Reshaping an antibody interface on a helix-turn-helix regulator

The surface covered by this antibody was a short run of helices and connecting loops on a helix-turn-helix transcriptional regulator from Mammaliicoccus sciuri. It mixed small polar groups and charges with exposed aliphatic side chains.

The target sequence: MSDISKRNEILKNKRERALMSQTDVSIKLNISLTSYSQKERGRRDFTESEMKALAKMFNCTLNDLFWEEKVHAEV

The starting antibody Fv: VH: EVQLQQSGAELVRAGSSVKMSCKASGYTFTNHGMNWVKQRPGQGLEWIGYINPRLGIIKYNEKFKGKTTLTVDKSSSTAYMQLRSLTSEDSAVYFCARNVNRGVTDVMDYWGQGTTLTVSS VL: DISMTQGTSSLSARLGDRVTISCRASQDIDNQLNWYQQKPDGTVSLLIYYTSNLESGVPSRFSGSGSGTDYSLTISTLEQEDIATYFCQQSDNFPFTFGGGTKLEIK

This is the structural model for those sequences.
């Protein structure tokens, strides 16, 4: 299983445990549904501001969501 | 088993306001967002907006942003839509439709029966 | 806003015919295209989501295809209960938008 697959699984699980749809997160991030879907599936990268917003949204750290190899986007 | 029961037909005068309801049953109301959709004869379907009952997340189609207010009452599992400053352009059937995630996208999987609004001058 | 165009507003076909309903988006919608059925009594049901996925309980004679801007719904063998109006809907970006509908009738 690739590092991208693991990151996708973590974020997706956090969203599902919060009982949030992709529409909900898209609205809160102020991005299109397609953009969120592609980013959650690892086909596009989240911006730094989006990653921070997701961490706040799910009451966790950037590392909790994006732990794989401390990517540059970690700030 | 999922049902969305909408309030009855309305006949109202231009310039007034109306508030219609969508009562959910057969599922946990706060686990799903709710869409509202307008259908005018010959105009097809227009998405009005979306509300998440648990988190209060709301998104309006800009076309309806001064016209409509979406609310919920969690204790009665009911979503509401208020339309203000009614004109003949608001005469339509209005649907509520449940939002659900299907993995790669969200869809409107269950729809209410519709509420017919007729605005008279 | 992404506009959705269904090329035919009304379509007549015979029972048993293969029927195809087209839908075109004003821009690439990345397969974020759903199909809904509205029966004559006004009842609306989801048929297909994300271009080609059949919703549970929908007969296998329904199928969807397409990519980019061009999408279609196909009924392989038309049945009496398929008399309805069919709407495509994009979920690529807000506001969500629908095609004008294609009313399907039996000759």
């Amino acid at each position: 299983m690739s590092d991208i697959s693991k990151r996708n699984e973590i974020l997706k699980n956090k969203r599902e445990r919060a009982l949030m749809s992709q529409t909900d997160v898209s609205i809160k991030l102020n991005i299109s549904l397609t953009s969120y879907s592609q980013k959650e599936r690892g086909r596009r990268d989240f911006t730094e501001s989006e990653m921070k917003a997701l961490a706040k949204m799910f009451n966790c750290t950037l590392n909790d969501l994006f732990w794989e190899e401390k990517v540059h986007a970690e700030v | 088993e999922v049902q969305l029961q909408q309030s009855g037909a309305e006949l109202v005068r231009a310039g007034s306001s109306v508030k219609m309801s969508c009562k959910a049953s057969g599922y946990t109301f706060t686990n799903h967002g709710m869409n509202w959709v307008k259908q005018r004869p010959g105009q097809g379907l227009e998405w009005i907006g979306y509300i998440n009952p648990r988190l209060g997340i709301i998104k309006y189609n800009e076309k309806f942003k001064g016209k409509t207010t979406l609310t919920v009452d969690k204790s009665s599992s009911t979503a509401y839509m208020q339309l203000r400053s009614l004109t003949s352009e608001d005469s339509a059937v209005y649907f509520c439709a449940r939002n659900v995630n299907r993995g790669v996208t969200d869809v409107m999987d269950y729809w209410g029966q519709g509420t017919t609004l007729t605005v008279s001058s | 806003d992404i506009s959705m165009t269904q090329g035919t507003s009304s379509l007549s076909a015979r029972l048993g015919d293969r029927v195809t309903i087209s839908c075109r988006a004003s821009q690439d919608i990345d397969n974020q295209l759903n199909w809904y059925q509205q029966k004559p009594d006004g009842t609306v049901s989801l048929l297909i989501y994300y271009t080609s996925n059949l919703e549970s309980g929908v007969p296998s004679r329904f199928s969807g295809s397409g990519s980019g801007t061009d999408y279609s719904l196909t009924i392989s063998t038309l049945e009496q209960e398929d008399i309805a109006t069919y709407f495509c809907q994009q979920s690529d970006n807000f506001p969500f938008t629908f095609g004008g509908g294609t009313k399907l009738e039996i000759k």

Heavy-chain residues carry the prefix H:, light-chain residues L:, and target residues none, with numbering sequential along each chain. All structures and outcomes came from computation, not from experiment. Each trial was built on, and compared with, the best design so far, called the working design.

Trial 1 combined H:Y50R and H:N99D. The tyrosine had hydrogen-bonded to S21 and D24 and lain against T23 and I27, while the asparagine also bonded to S21. The pair was predicted to be severely damaging. No reliable complex emerged, perhaps because both partners of S21 were altered at once.

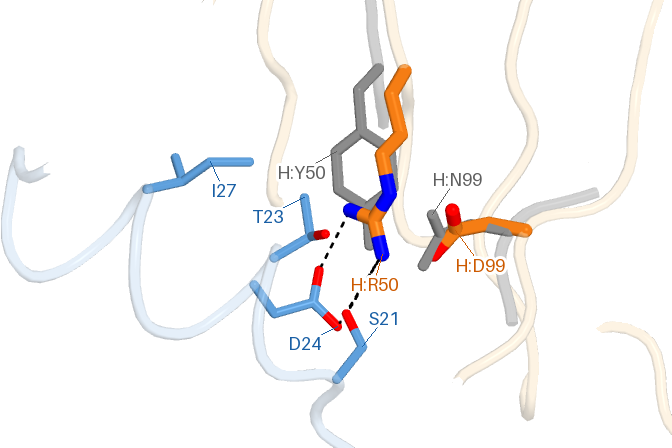
H:Y50R and H:N99D near target S21, T23, D24 and I27, with old side chains in gray, new ones in orange and target residues in blue. Only one of the repeated predictions is pictured each time, with dashes for its possible hydrogen bonds; only those that persist from model to model count as bonds in the text.

Trial 2 paired H:N52K with L:F94V. The asparagine had bonded to D24, and the phenylalanine had covered T23, S26 and I27. The calculation strongly disfavored the result and found no convincing placement. Valine probably could not span the ring's patch, though the long lysine may also have fitted poorly.

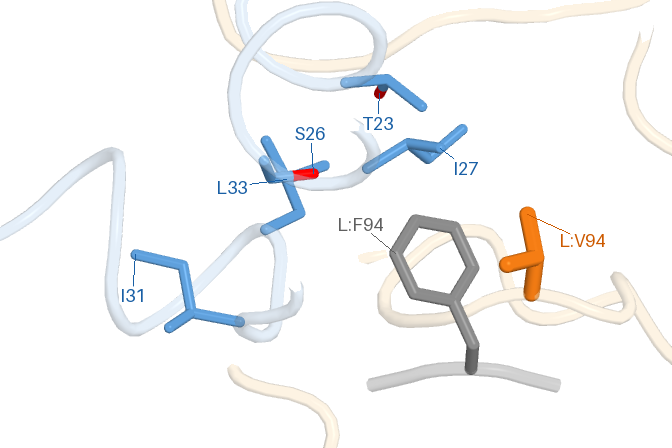
L:F94V with target T23, S26, I27, I31 and L33.

Trial 3 made H:R54F and H:D106G. The arginine had bonded to the backbone of A18 and L19, and the aspartate to S21, T23 and the backbone of Q22 and T23. Binding was predicted to be greatly impaired, with no dependable binding mode. Glycine cannot replace a carboxylate's network, which made it the likelier culprit.

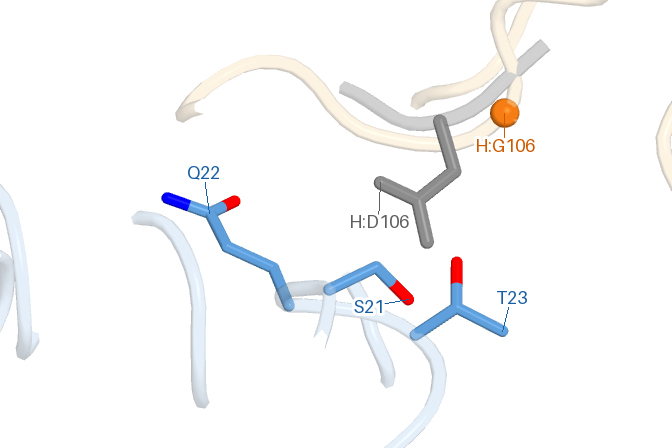
H:D106G with target S21, Q22 and T23.

Trial 4 introduced L:S91R, where the serine had only grazed L33 and T34. The modelled interaction got stronger, and this became the working design. The arginine hydrogen-bonded to T23, apparently reaching a partner too distant for serine. Elsewhere H:N101 gained a bond to R15 and the H:T105 backbone one to Q22, while H:R54 lost its bonds to the target backbone.

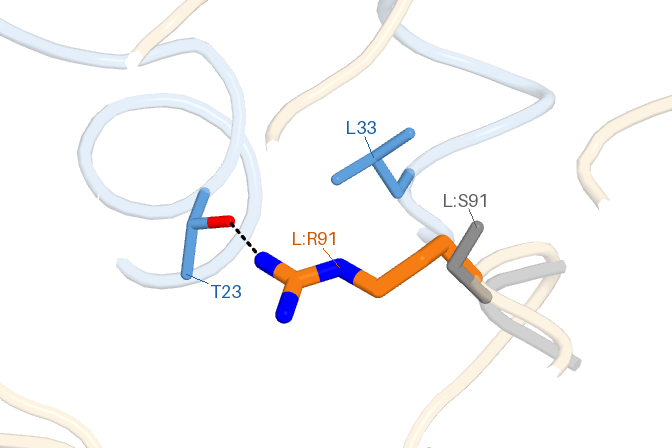
L:S91R with target T23 and L33.

Trial 5 tested L:Y50K, replacing a tyrosine that bonded to R41. The substitution was predicted to be damaging. It put a positive charge close to R41, so repulsion was the likely reason, and the H:T105 bond to Q22 also disappeared.

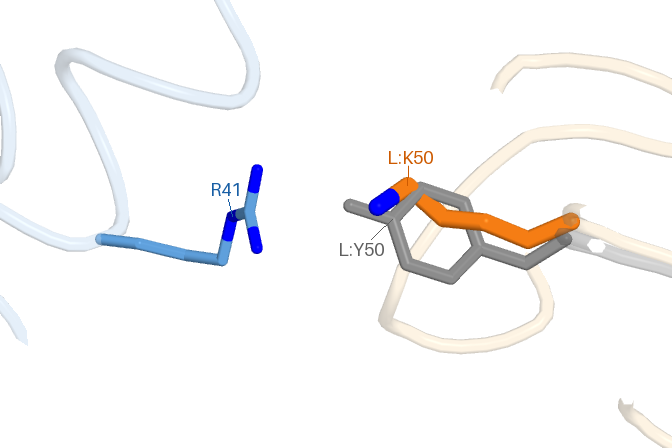
L:Y50K with target R41.

Trial 6 brought together H:D106I, L:Y50N and L:R91N. The old residues had bonded to the S21 to T23 segment, to R41 and to T23, respectively. The set was heavily disfavored by the calculation, which could not settle on a complex. Isoleucine has no polar side-chain atoms to offer that segment, but the blame could not be divided.

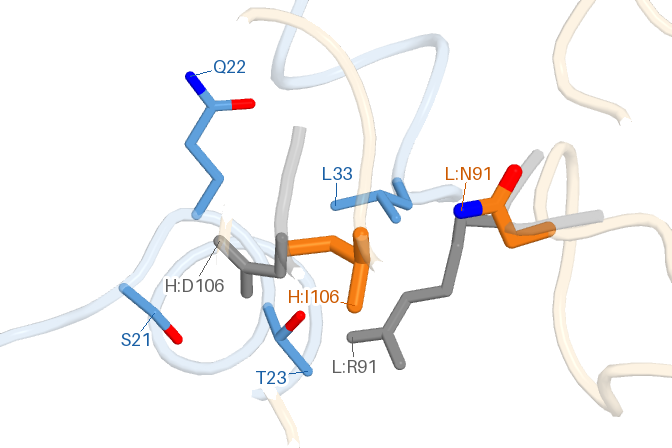
H:D106I and L:R91N with target S21, Q22, T23 and L33.

Trial 7 comprised H:G103K, L:D30F and L:F96P. The glycine backbone had bonded to Q22, the aspartate had touched T34 and bonded to Q38, and the phenylalanine had rested on L33. The modelled interaction got weaker. Lysine kept the backbone bond and L:F30 still met T34, but the Q38 bond went and proline left L33. That lost hydrophobic contact may have mattered, as may the loss of neighboring bonds to S21 and Q22.

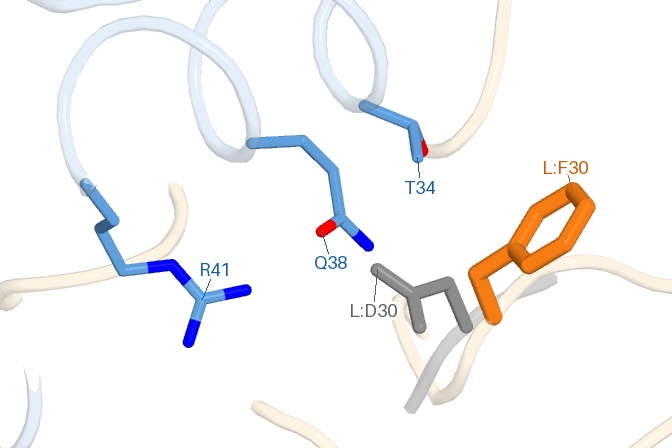
L:D30F with target T34, Q38 and R41.

Trial 8 made H:Y50A, H:N101W and H:G103Y. The tyrosine had bridged S21, T23, D24 and I27, the asparagine had bonded to R15 and Q22, and the glycine backbone to Q22. These were predicted to impair binding severely. Tryptophan bonded to E16 and spread over L19, M20 and S21, and H:Y103 kept the backbone bond. Alanine, however, made no lasting contact, and H:D106 loosened its hold on Q22. New surface at the edge apparently could not offset losses at the center.

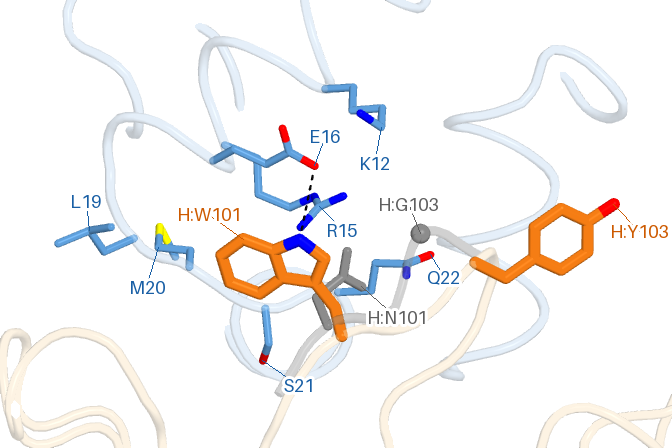
H:N101W and H:G103Y with target R15, E16, L19, M20, S21 and Q22.

Trial 9 joined H:R54D, H:I57L and L:F96H. The arginine had leaned on L19, the isoleucine on D24, I27 and K28, and the phenylalanine on L33. The calculation disfavored the combination. Aspartate fell out of contact, leucine no longer reached I27, and histidine only brushed L33. Thinner coverage of these aliphatic side chains probably explained the decline.

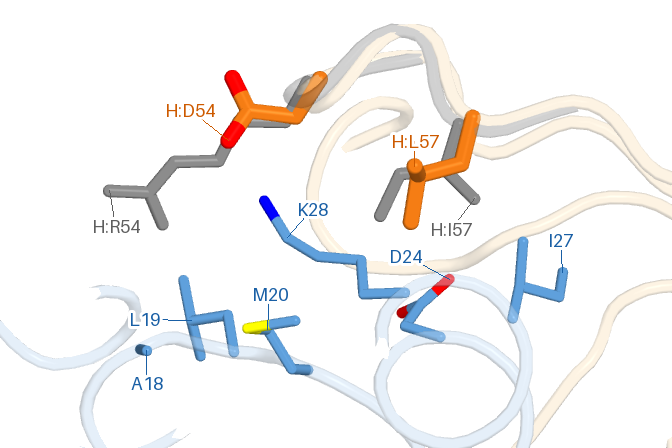
H:I57L and H:R54D with target L19, D24, I27 and K28.

Trial 10 tried H:Y50W alone, exchanging the tyrosine that bonded to S21 and D24 for another aromatic. The modelled interaction got much weaker. Tryptophan covered the same patch and still bonded to D24, but not to S21, and H:N101 and H:T105 lost their hydrogen bonds to the target. The larger ring, lacking a hydroxyl, seemed to disturb the neighboring loop.

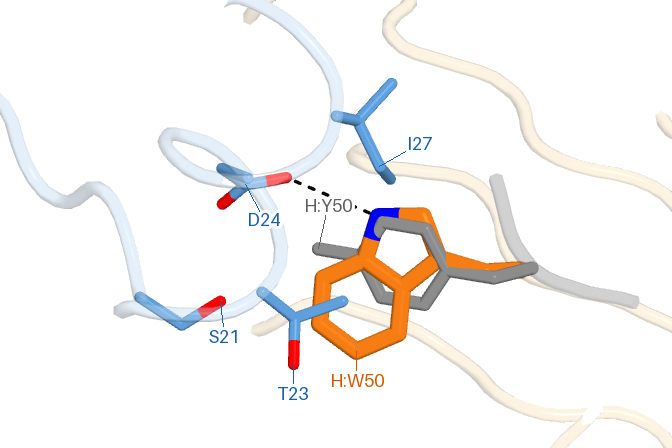
H:Y50W with target S21, T23, D24 and I27.

Trial 11 paired H:N101S with L:D30N. The asparagine had bonded to R15 and Q22, and the aspartate had touched T34 and bonded to Q38. The pair was predicted to be advantageous and was carried forward. Serine bonded to the Q22 backbone, H:D106 shifted its bond from that backbone to the Q22 side chain, and H:R54 regained its backbone bonds. L:N30 kept only the T34 contact. The bonds to R15 and Q38 vanished, as did that from L:Y50 to R41, so none appeared essential. A better fit around Q22 was plausible, although neither substitution was tested alone.

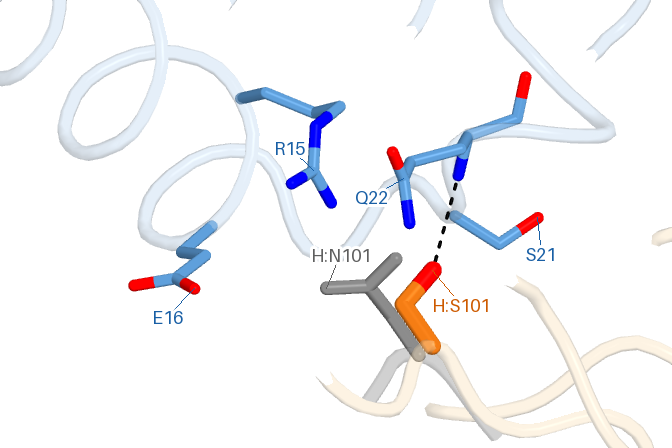
H:N101S with target R15, E16, S21 and Q22.

Trial 12 introduced H:I57K, where isoleucine had lain across D24, I27 and K28. It was predicted to be highly damaging. The antibody docked differently, with the lysine against L19. A charged chain presumably suited the original spot poorly, beside hydrophobic I27 and positive K28.

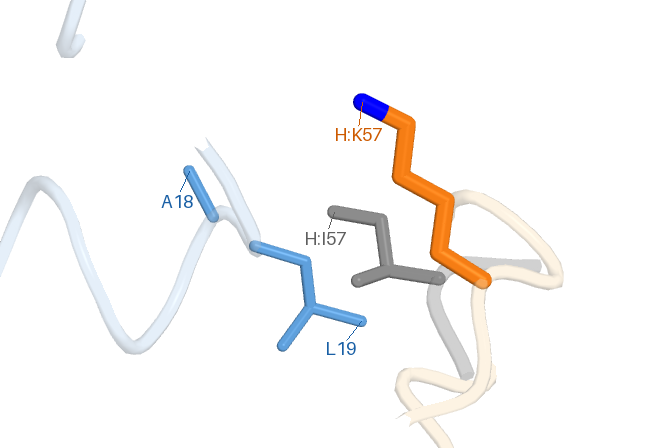
H:I57K with target A18 and L19, the old binder laid onto the new pose.

Trial 13 made H:Y50N, again replacing the tyrosine that spanned S21, T23, D24 and I27. The calculation strongly disfavored it. Asparagine scarcely reached T23 and D24. Together with the tryptophan result, this suggested that the site needed both the reach of the ring and the position of its hydroxyl.

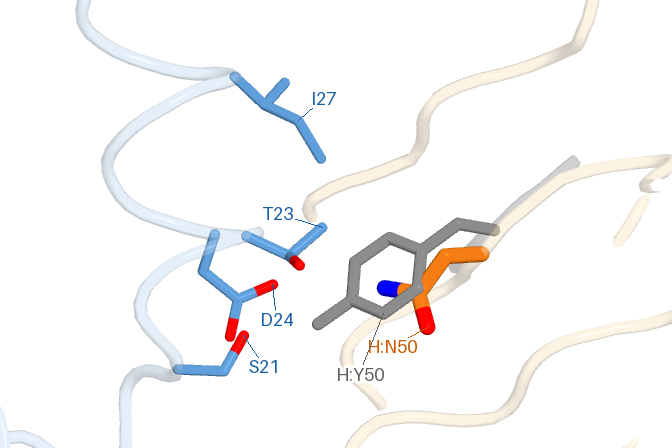
H:Y50N with target S21, T23, D24 and I27.

Trial 14 tested H:L55I, at a leucine resting on M20. It was predicted to be tolerated, with essentially no change, and the working design stayed as it was. Isoleucine met M20 too, so branching seemed to matter little here.

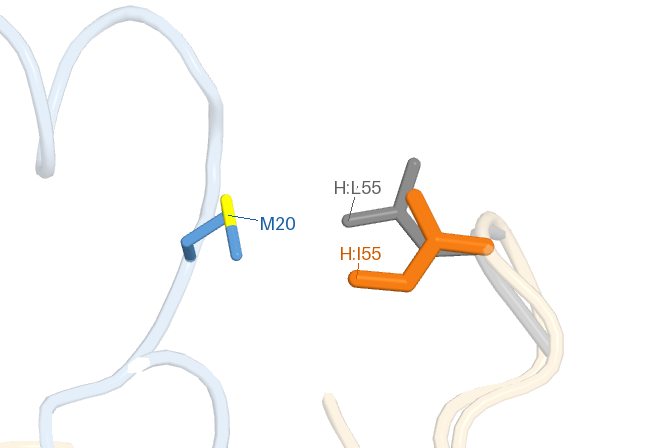
H:L55I with target M20.

Trial 15 combined H:D106T and L:N30H. The aspartate had bonded to S21, Q22 and T23, and the asparagine had touched T34. Binding was predicted to be impaired. Histidine preserved the T34 contact, but threonine bonded only to T23, and H:Y50 lost its bond to S21. Although H:N99 and H:S101 picked up bonds, one hydroxyl probably could not stand in for a carboxylate.

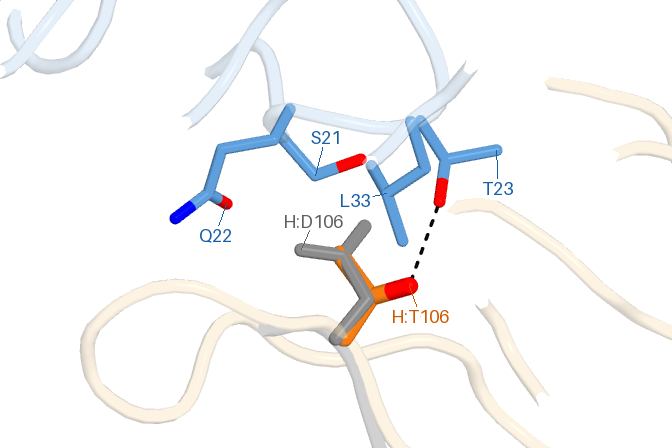
H:D106T with target S21, Q22, T23 and L33.

Trial 16 made H:N31F and H:T105L. The asparagine had touched L19, and the threonine backbone had bonded to Q22. The modelled interaction became far weaker. Phenylalanine still met L19, but leucine only skimmed Q22 and L33, and positions H:101, H:105 and H:106 all lost bonds to Q22. The added bulk may have displaced this loop, although the phenylalanine's share remained unknown.

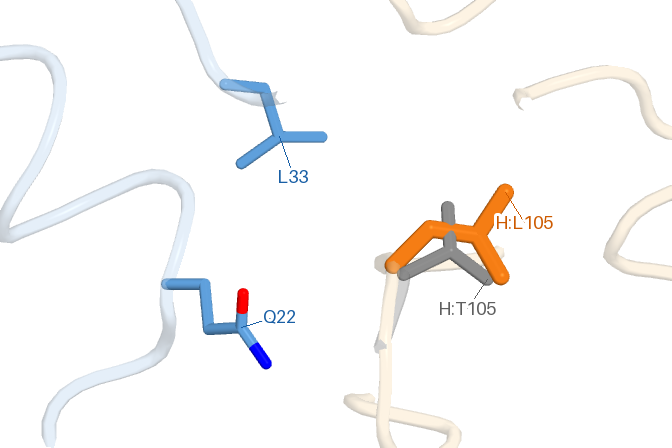
H:T105L with target Q22 and L33.

Trial 17 grouped H:L55Y, H:V100I and H:V104P. The leucine had rested on M20, H:V100 had made no lasting contact, and H:V104 had touched R41 while its backbone bonded to S37. The calculation favored the set, and it was kept. Tyrosine stayed on M20 and bonded to the A18 backbone, as H:R54 gave up its backbone bonds. Proline preserved the valine's contacts, and isoleucine remained off the target. The new bond or a stiffer loop may have helped, but no single substitution could be credited.

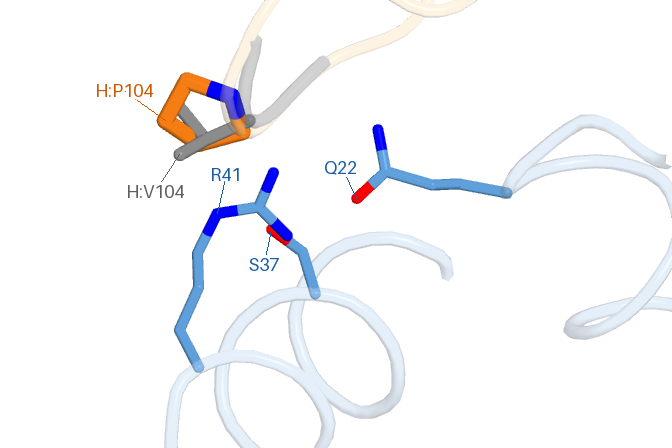
H:V104P with target Q22, S37 and R41.

The best design overall therefore carried H:L55Y, H:V100I, H:N101S, H:V104P, L:D30N and L:S91R. It was predicted to bind far better than the start, with a confidently modelled interface.

Its sequence: VH: EVQLQQSGAELVRAGSSVKMSCKASGYTFTNHGMNWVKQRPGQGLEWIGYINPRYGIIKYNEKFKGKTTLTVDKSSSTAYMQLRSLTSEDSAVYFCARNISRGPTDVMDYWGQGTTLTVSS VL: DISMTQGTSSLSARLGDRVTISCRASQDINNQLNWYQQKPDGTVSLLIYYTSNLESGVPSRFSGSGSGTDYSLTISTLEQEDIATYFCQQRDNFPFTFGGGTKLEIK

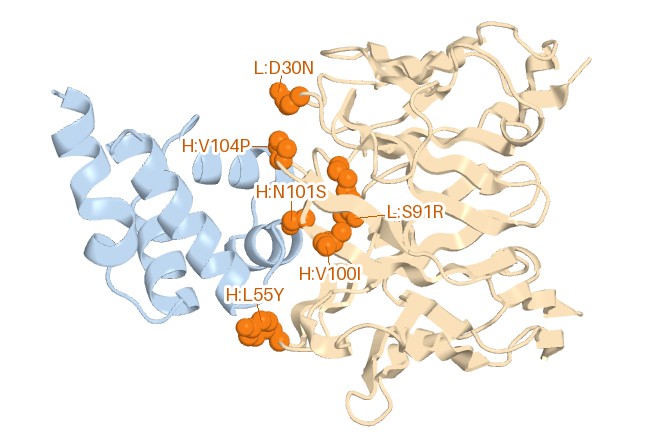
The whole final complex, with the target in pale blue, the binder in pale orange and side chains that differ from the start as orange spheres.

What the predictions favored on this target was, above all, a closely fitted polar network around S21, Q22, T23 and D24. That meant tyrosine at H:50, a carboxylate at H:106 and the long reach of arginine at L:91. Asparagines at H:52 and H:99 completed it, along with serine at H:101 and backbone bonds from H:103 and H:105. Around this center, the favored designs covered I27 with H:I57 and L:F94, L33 with L:F96, and M20 with an aliphatic or aromatic residue at H:55. L:D92, never varied, held L33 and T34 through hydrogen bonds.

The predictions argued against replacing H:Y50, even with tryptophan, and against lysine at H:57 or beside R41 at L:50. Less directly, since these came in combinations, they argued against removing the H:106 carboxylate, shrinking the light-chain phenylalanines, or adding bulk that disturbed the bonds to Q22.